The target is large ribosomal subunit protein uL14c.

Target sequence: MIQPQTLLNVADNSGARELMCIRIIGASNRRYAHIGDVIVAVIKEAVPNMPLARSEVVRAVIVRTCKELKRDNGMIIRYDDNAAVVIDQEGNPKGTRIFGAIARELRQLNFTKIVSLAPEVL

Starting minibinder: DNYMLVRVKIEGDLIYQEITIIVKTEEQKDKIVEEIKRRAPPGATYPLIVRDKNGKVLLRWRR

Backbone model:
């Protein structure tokens, strides 16, 4: 489950490698972030010599979760990590590549640019 | 119950990923396998391995 203080892998080549969730945007009544939620996070690890640095605060979209997703057709899918993609204020990904599979629900939530950069959408 | 556990192993440029998919029917399993094969990037060289709950390989695909 993704909540404040949860650590997340970064699924893009933005330069951030690990994030810690600070808060969930728009979730005044929710304790947990789900696929497609936008979080405010602090960078806990970053690739050297890139614009994004440790301790920087960024926005990110949840693209994978270890929590089971039940889909309308009765299928249940579970990813092997919690992961996010770093975005700008307009919701555009800061990186140019996405690593690994991401949830297909992101397409329905209008993250089409992120979906277009992913190698697998499950 | 008679659910099928399908584990999908994806090896890409920078990460190894394993996804657990639970389906109820052989038809659902076949649809997921075909969807994964269809979405594989053109020209990509990476193994796609699908296993049942007992670890039996149901699909091994490479470009």
């Amino acid at each position: 489950m993704i909540q404040p203080q949860t650590l997340l892998n970064v699924a893009d080549n933005s330069g951030a490698r690990e994030l810690m969730c600070i808060r969930i945007i728009g979730a005044s009544n929710r304790r947990y972030a789900h696929i497609g939620d936008v979080i405010v996070a602090v960078i806990k690890e970053a690739v050297p010599n890139m614009p994004l640095a440790r301790s920087e605060v960024v926005r990110a979209v949840i693209v994978r979760t270890c929590k089971e997703l039940k889909r309308d057709n009765g299928m249940i899918i579970r990813y092997d990590d919690n992961a996010a993609v770093v975005i700008d204020q307009e919701g555009n990904p800061k990186g140019t590549r996405i690593f690994g599979a991401i949830a297909r629900e992101l397409r329905q939530l209008n993250f089409t640019k992120i979906v277009s950069l992913a190698p697998e959408v499950l | 119950d008679n659910y099928m556990l399908v584990r999908v192993k994806i090896e890409g440029d920078l990460i190894y990923q394993e996804i657990t998919i639970i389906v109820k029917t052989e038809e659902q399993k076949d649809k997921i396998v075909e969807e994964i094969k269809r979405r594989a990037p053109p020209g990509a060289t990476y193994p796609l391995i699908v296993r049942d709950k007992n670890g039996k390989v149901l699909l091994r695909w490479r470009r």

All structures and effects on binding described here are computed predictions, presumably sensible guesses but not measurements.

## Variant 1: The second strand

Q: What does Q17→E/I21→L do to the starting binder?

A: The variant is predicted to bind worse, so the start remains the running best. Q17 originally rests against target G100 and A101, hydrogen bonding to the A101 backbone, while I21 touches target M75 and I77. The variant cannot be placed reliably, and either the added charge or the reshaped hydrophobic side chain could be responsible.

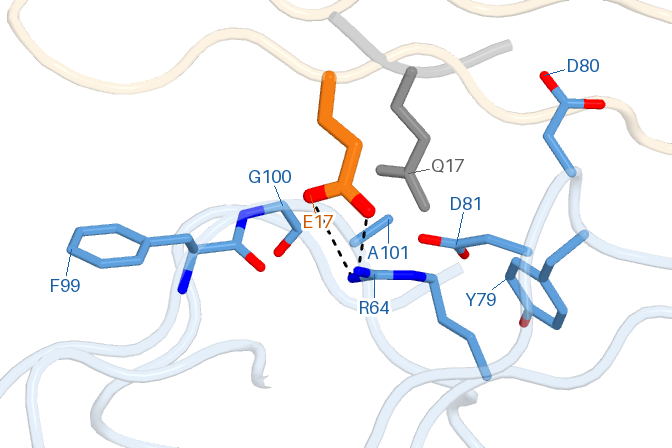
Q17→E near target R64, D80, G100 and A101, with the old side chain in gray, the new one in orange and target residues in blue. The close-ups each come from a single predicted structure, whose polar contacts are dashed; a bond that most other predictions lack is treated as absent in the text.

## Variant 2: One glutamate out, another in

Q: How does E18→L/P47→E fare?

A: It is strongly favored by the calculation and becomes the running best. On the binder's second strand, L18 keeps a hydrogen bond to target D80, adds backbone pairing and lies against that residue. Removing a negative charge beside an aspartate plausibly helps. Position 47, on the third strand, has no lasting target contact before or after, but losing its proline could also contribute.

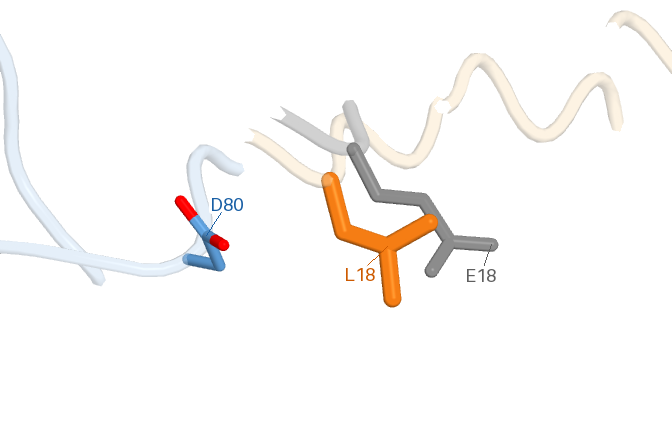
E18→L beside target D80.

## Variant 3: Tyrosine to alanine

Q: What happens with Y46→A alone?

A: The edit is predicted to be very harmful and is dropped. Y46 reaches from the binder's third strand to hydrogen bond with target E120, whereas alanine makes no stable contact. Binder Q17 also loses touch with target G100. The cost could reflect lost bulk as much as the missing hydrogen bond.

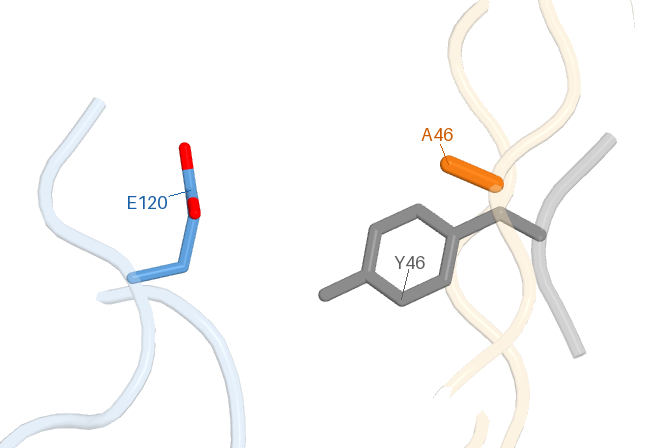
Y46→A beside target E120.

## Variant 4: The helix and its following loop

Q: What does the calculation make of I36→V/P41→E?

A: This pair is predicted to bind better, and both edits carry forward. In the binder's helix, V36 settles against target L122, which isoleucine only grazed. In the loop, a proline that brushed target E120 gives way to a glutamate forming a salt bridge with target R97, and the backbone of binder A40 gains a hydrogen bond to E120. The charge pairing is an appealing explanation, though neither edit is tested alone.

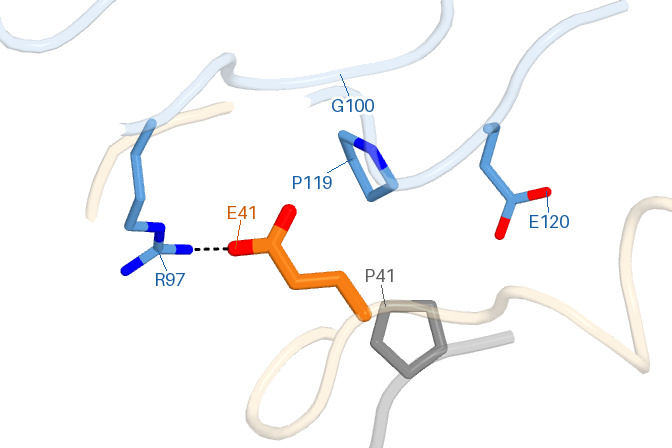
P41→E among target R97, P119 and E120.

## Variant 5: Two strand isoleucines

Q: What follows from I15→T/I19→A?

A: Predicted binding is far worse, and the running best stands. Binder I15 covers target F99 and G100, and I19 nestles against target I77 and Y79. The variant has no dependable bound arrangement. Smaller or more polar side chains probably cover these hydrophobic patches poorly, but the two effects cannot be separated.

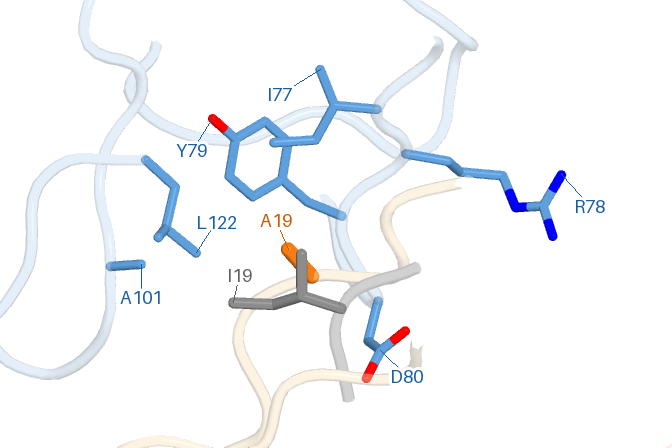
I19→A with target I77, Y79 and L122.

## Variant 6: The first and second strands

Q: And what about I10→V/I22→T?

A: The calculation strongly disfavors it, so neither edit stays. Binder I10 only skims target A101 and E120, while I22 pairs its backbone with that of target I76. Threonine could in principle keep that pairing, and the variant's placement is too uncertain for contacts to explain the loss.

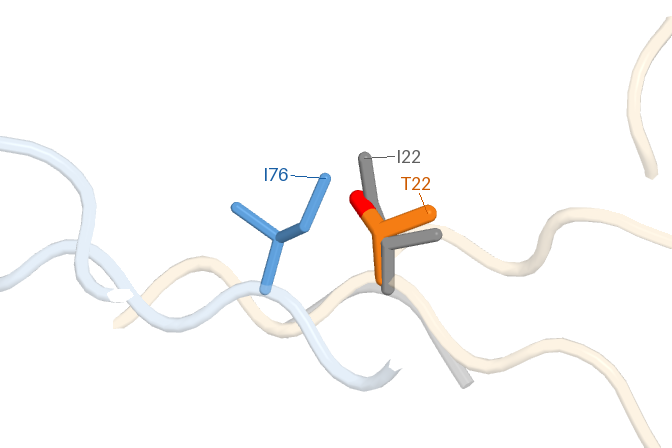
I22→T next to target I76.

## Variant 7: A ring and a charge reversal

Q: How does L18→F/E41→R compare with the running best?

A: It is predicted to bind worse and is set aside. F18 keeps the same contacts with target D80 that leucine makes. R41 lies against target P119 but gives up the salt bridge to target R97, and binder L14 loses contact with target F99. Placing a positive charge near R97 is the likelier cause, even though binder D13 now pairs with that arginine.

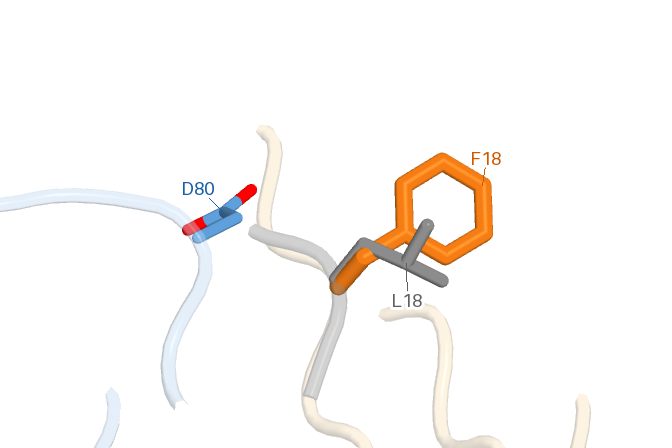
L18→F beside target D80.

## Variant 8: Where strand meets helix

Q: What is the effect of V23→T/Q28→R?

A: The pair is predicted to be very harmful and is discarded. In the running best, V23 and Q28 both touch target M75, and Q28 hydrogen bonds to the backbone of target N73. No trustworthy placement emerges for the variant. A hydroxyl and a long, charged side chain may make poor surroundings for the nonpolar methionine.

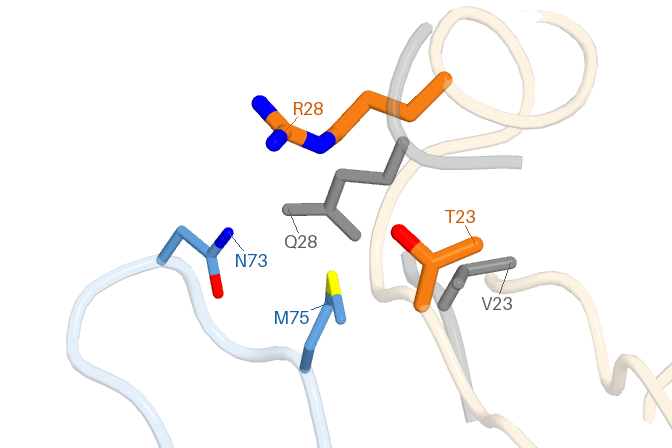
V23→T/Q28→R near target N73 and M75, with the variant laid onto the earlier design's pose.

## Variant 9: A tyrosine and a lysine

Q: Where does Y16→N/K31→E lead?

A: The variant is favored by the calculation and takes over as the running best. Binder position 16 only brushes target D80 with either side chain. On the helix, K31 has no lasting target contact, while E31 just reaches target R104. Swapping positive for negative near an arginine makes electrostatic sense, but such faint contacts explain the gain only tentatively.

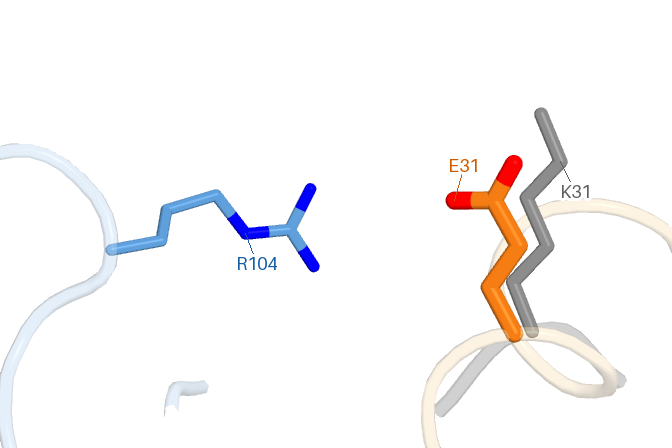
K31→E near target R104.

## Variant 10: Neighbors on the strand

Q: What does Q17→K/L18→N bring?

A: It is predicted to bind much worse and is not kept. K17 leaves target G100 and A101 and forms salt bridges with target D80 and D81, but also sits close to the positive target R64. N18 preserves the D80 contacts. Farther away, binder E35 and Y46 lose their hydrogen bonds to target V121 and E120, respectively. Repulsion and these wider losses may outweigh the new salt bridges.

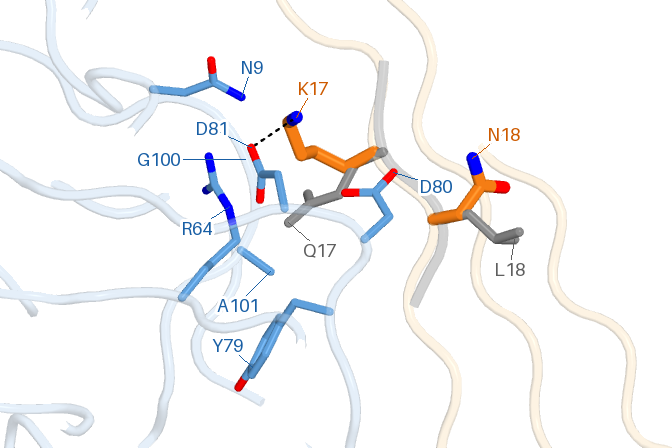
Q17→K/L18→N among target R64, D80, D81 and A101.

## Variant 11: Two shorter side chains

Q: How is Q28→V/E41→D judged?

A: It is heavily disfavored by the calculation, leaving the running best in place. Valine cannot reproduce the side-chain hydrogen bond from Q28 to target N73. Aspartate keeps the charge of E41 but may fall short of target R97. Both ideas remain guesses, because the variant has no reliable position on the target.

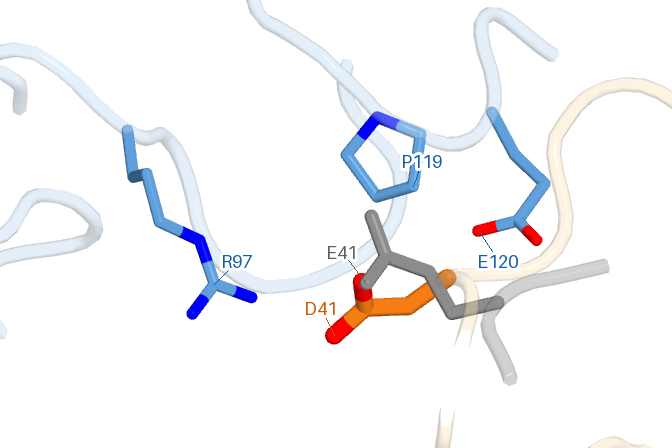
E41→D near target R97, P119 and E120, with the variant laid onto the earlier design's pose.

## Variant 12: Methionine and histidine

Q: What comes of Q17→M/K24→H?

A: Predicted binding is about the same, and the edits are not adopted. M17 still touches target R64 and G100 but loses glutamine's contact and hydrogen bond with target A101. In a binder loop, H24 stays against target G74 and adds a hydrogen bond to its backbone. The changes may offset each other, or both may matter little.

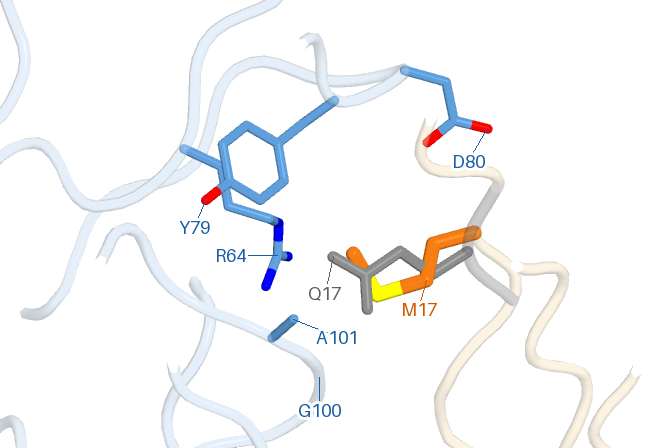
Q17→M with target R64, G100 and A101.

## Variant 13: Isoleucines to valines

Q: What happens when I15→V/I32→V removes a carbon from each side chain?

A: The pair is predicted to be harmless, but with no clear gain the running best stays. V15 loses target F99 and only grazes target G100. In the helix, V32 retains just a light touch on target M75 and L122, and binder I21 also loses M75. Thinner contact seems tolerable here while both residues remain hydrophobic and branched.

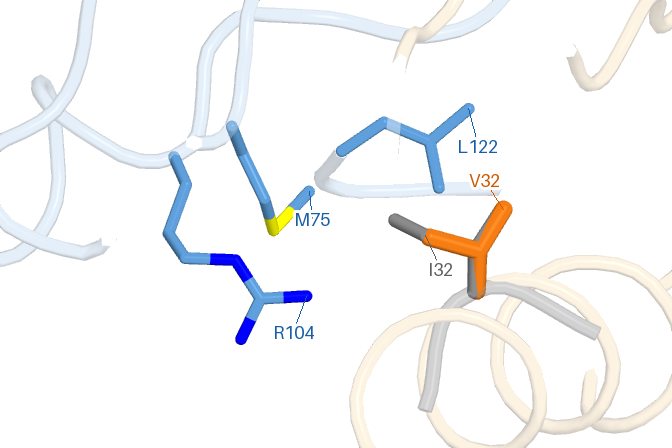
I32→V among target M75, R104 and L122.

## Variant 14: The second and third strands

Q: How does I22→M/Y46→V turn out?

A: The calculation is roughly indifferent, so neither edit is retained. M22 keeps both the backbone pairing and the packing with target I76. V46 loses tyrosine's hydrogen bond and contact with target E120, so that bond appears dispensable in this setting. Valine may support the binder's strand better than alanine does, although the target contacts do not explain the difference.

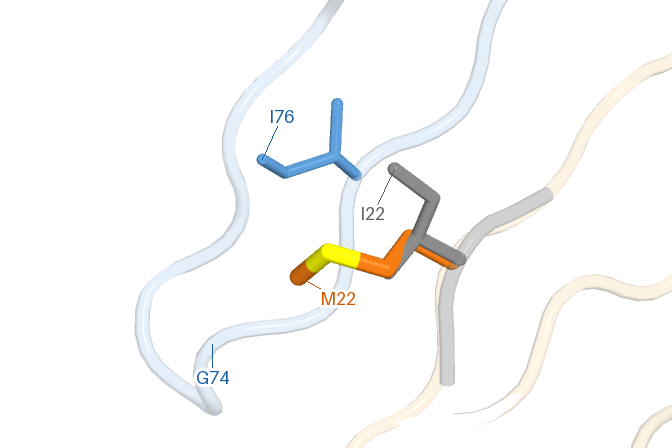
I22→M beside target G74 and I76.

## Variant 15: Around the target's tail

Q: What does E41→T/Y46→L change?

A: Predicted binding hardly moves, and the running best is unchanged. T41 gives up the salt bridge with target R97 but hydrogen bonds to target E120 through both backbone and side chain. L46 only brushes E120. Threonine may be making up for the lost polar contacts.

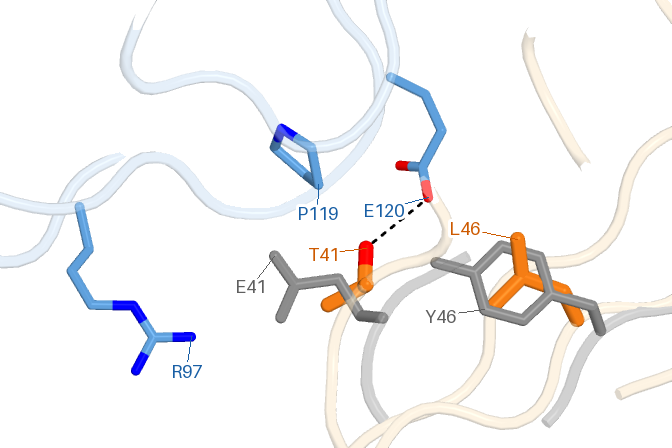
E41→T/Y46→L with target R97, P119 and E120.

## Variant 16: Glutamine to leucine

Q: What does Q17→L do on its own?

A: It is predicted to be helpful and joins the running best. Leucine keeps contact with target R64 while giving up target G100 and A101, including the backbone hydrogen bond. No new contact accounts for the gain. Leucine may suit the nonpolar stem of R64 and cost less to shield from water than glutamine. Since methionine brings no gain alongside K24→H, shape may matter too.

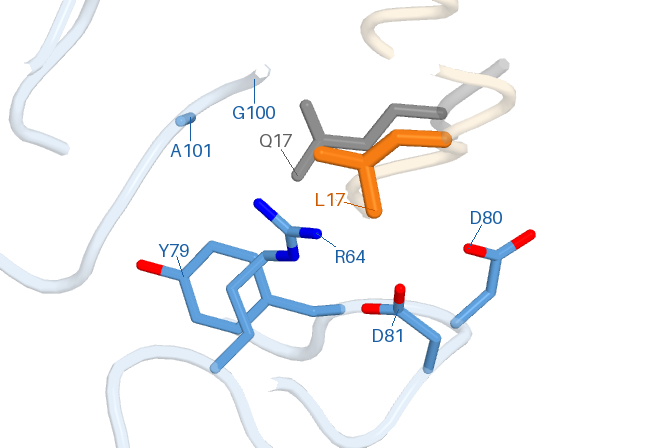
Q17→L among target R64, Y79, G100 and A101.

## Variant 17: Glutamine and lysine

Q: What is the result of L17→Q/E41→K?

A: The variant is predicted to bind worse, and both edits are left behind. Q17 regains target G100 and A101, while K41 touches target P119 but cannot form the salt bridge with target R97. Binder E35 and Y46 also lose their hydrogen bonds to the target's tail. Undoing the leucine probably costs something, and the charge reversal may add to it.

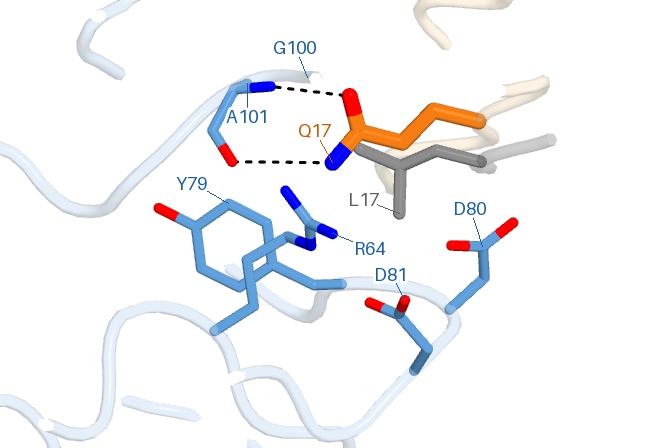
L17→Q near target R64, G100 and A101.

## The final design

The overall best is variant 16, which carries Y16→N/Q17→L/E18→L/K31→E/I36→V/P41→E/P47→E. It is predicted to bind far better than the start, and its interface is modelled with confidence.

Final sequence: DNYMLVRVKIEGDLINLLITIIVKTEEQKDEIVEEVKRRAEPGATYELIVRDKNGKVLLRWRR

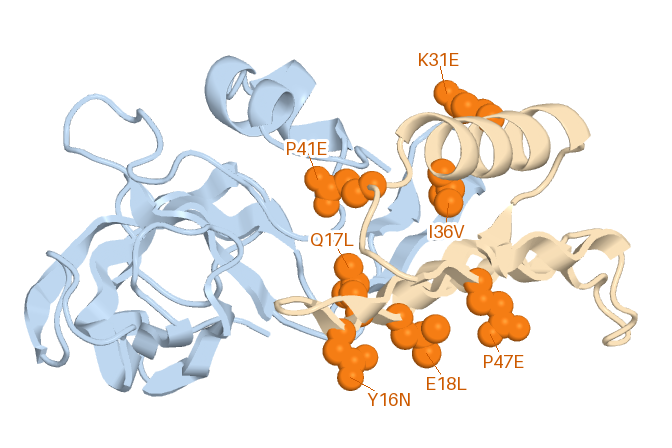
The whole final complex, with the target in pale blue, the binder in pale orange and side chains that differ from the start as orange spheres.

## What this target wants

The predictions favor a binder strand that pairs with the target's backbone, with binder L18, T20 and I22 opposite target D80, R78 and I76. Hydrophobic side chains surround this pairing: binder L14 and I15 on target F99, I19 on target I77 and Y79, and I21, V23 and I32 around target M75. Binder Q28 adds a hydrogen bond to target N73. Leucine is favored at binder position 17, against target R64, and is the only improvement isolated by a single edit.

Along the binder's helix and following loop, the favored design sets acids against arginines, with E31 bridging to target R104 and E41 to target R97. Binder E35, V36, R39 and Y46 hold the target's tail through hydrogen bonds and nonpolar contact. In paired edits, the calculation tolerates valine at binder positions 15 and 32, methionine at 22, threonine at 41, and valine or leucine at 46.

The predictions argue most directly against alanine at binder position 46. With less certainty, because these edits come in pairs, they also disfavor a charge at 17, a positive charge at 41, replacing Q28, and tiny or polar substitutes for the strand's hydrophobic residues at 15, 19, 22 and 23.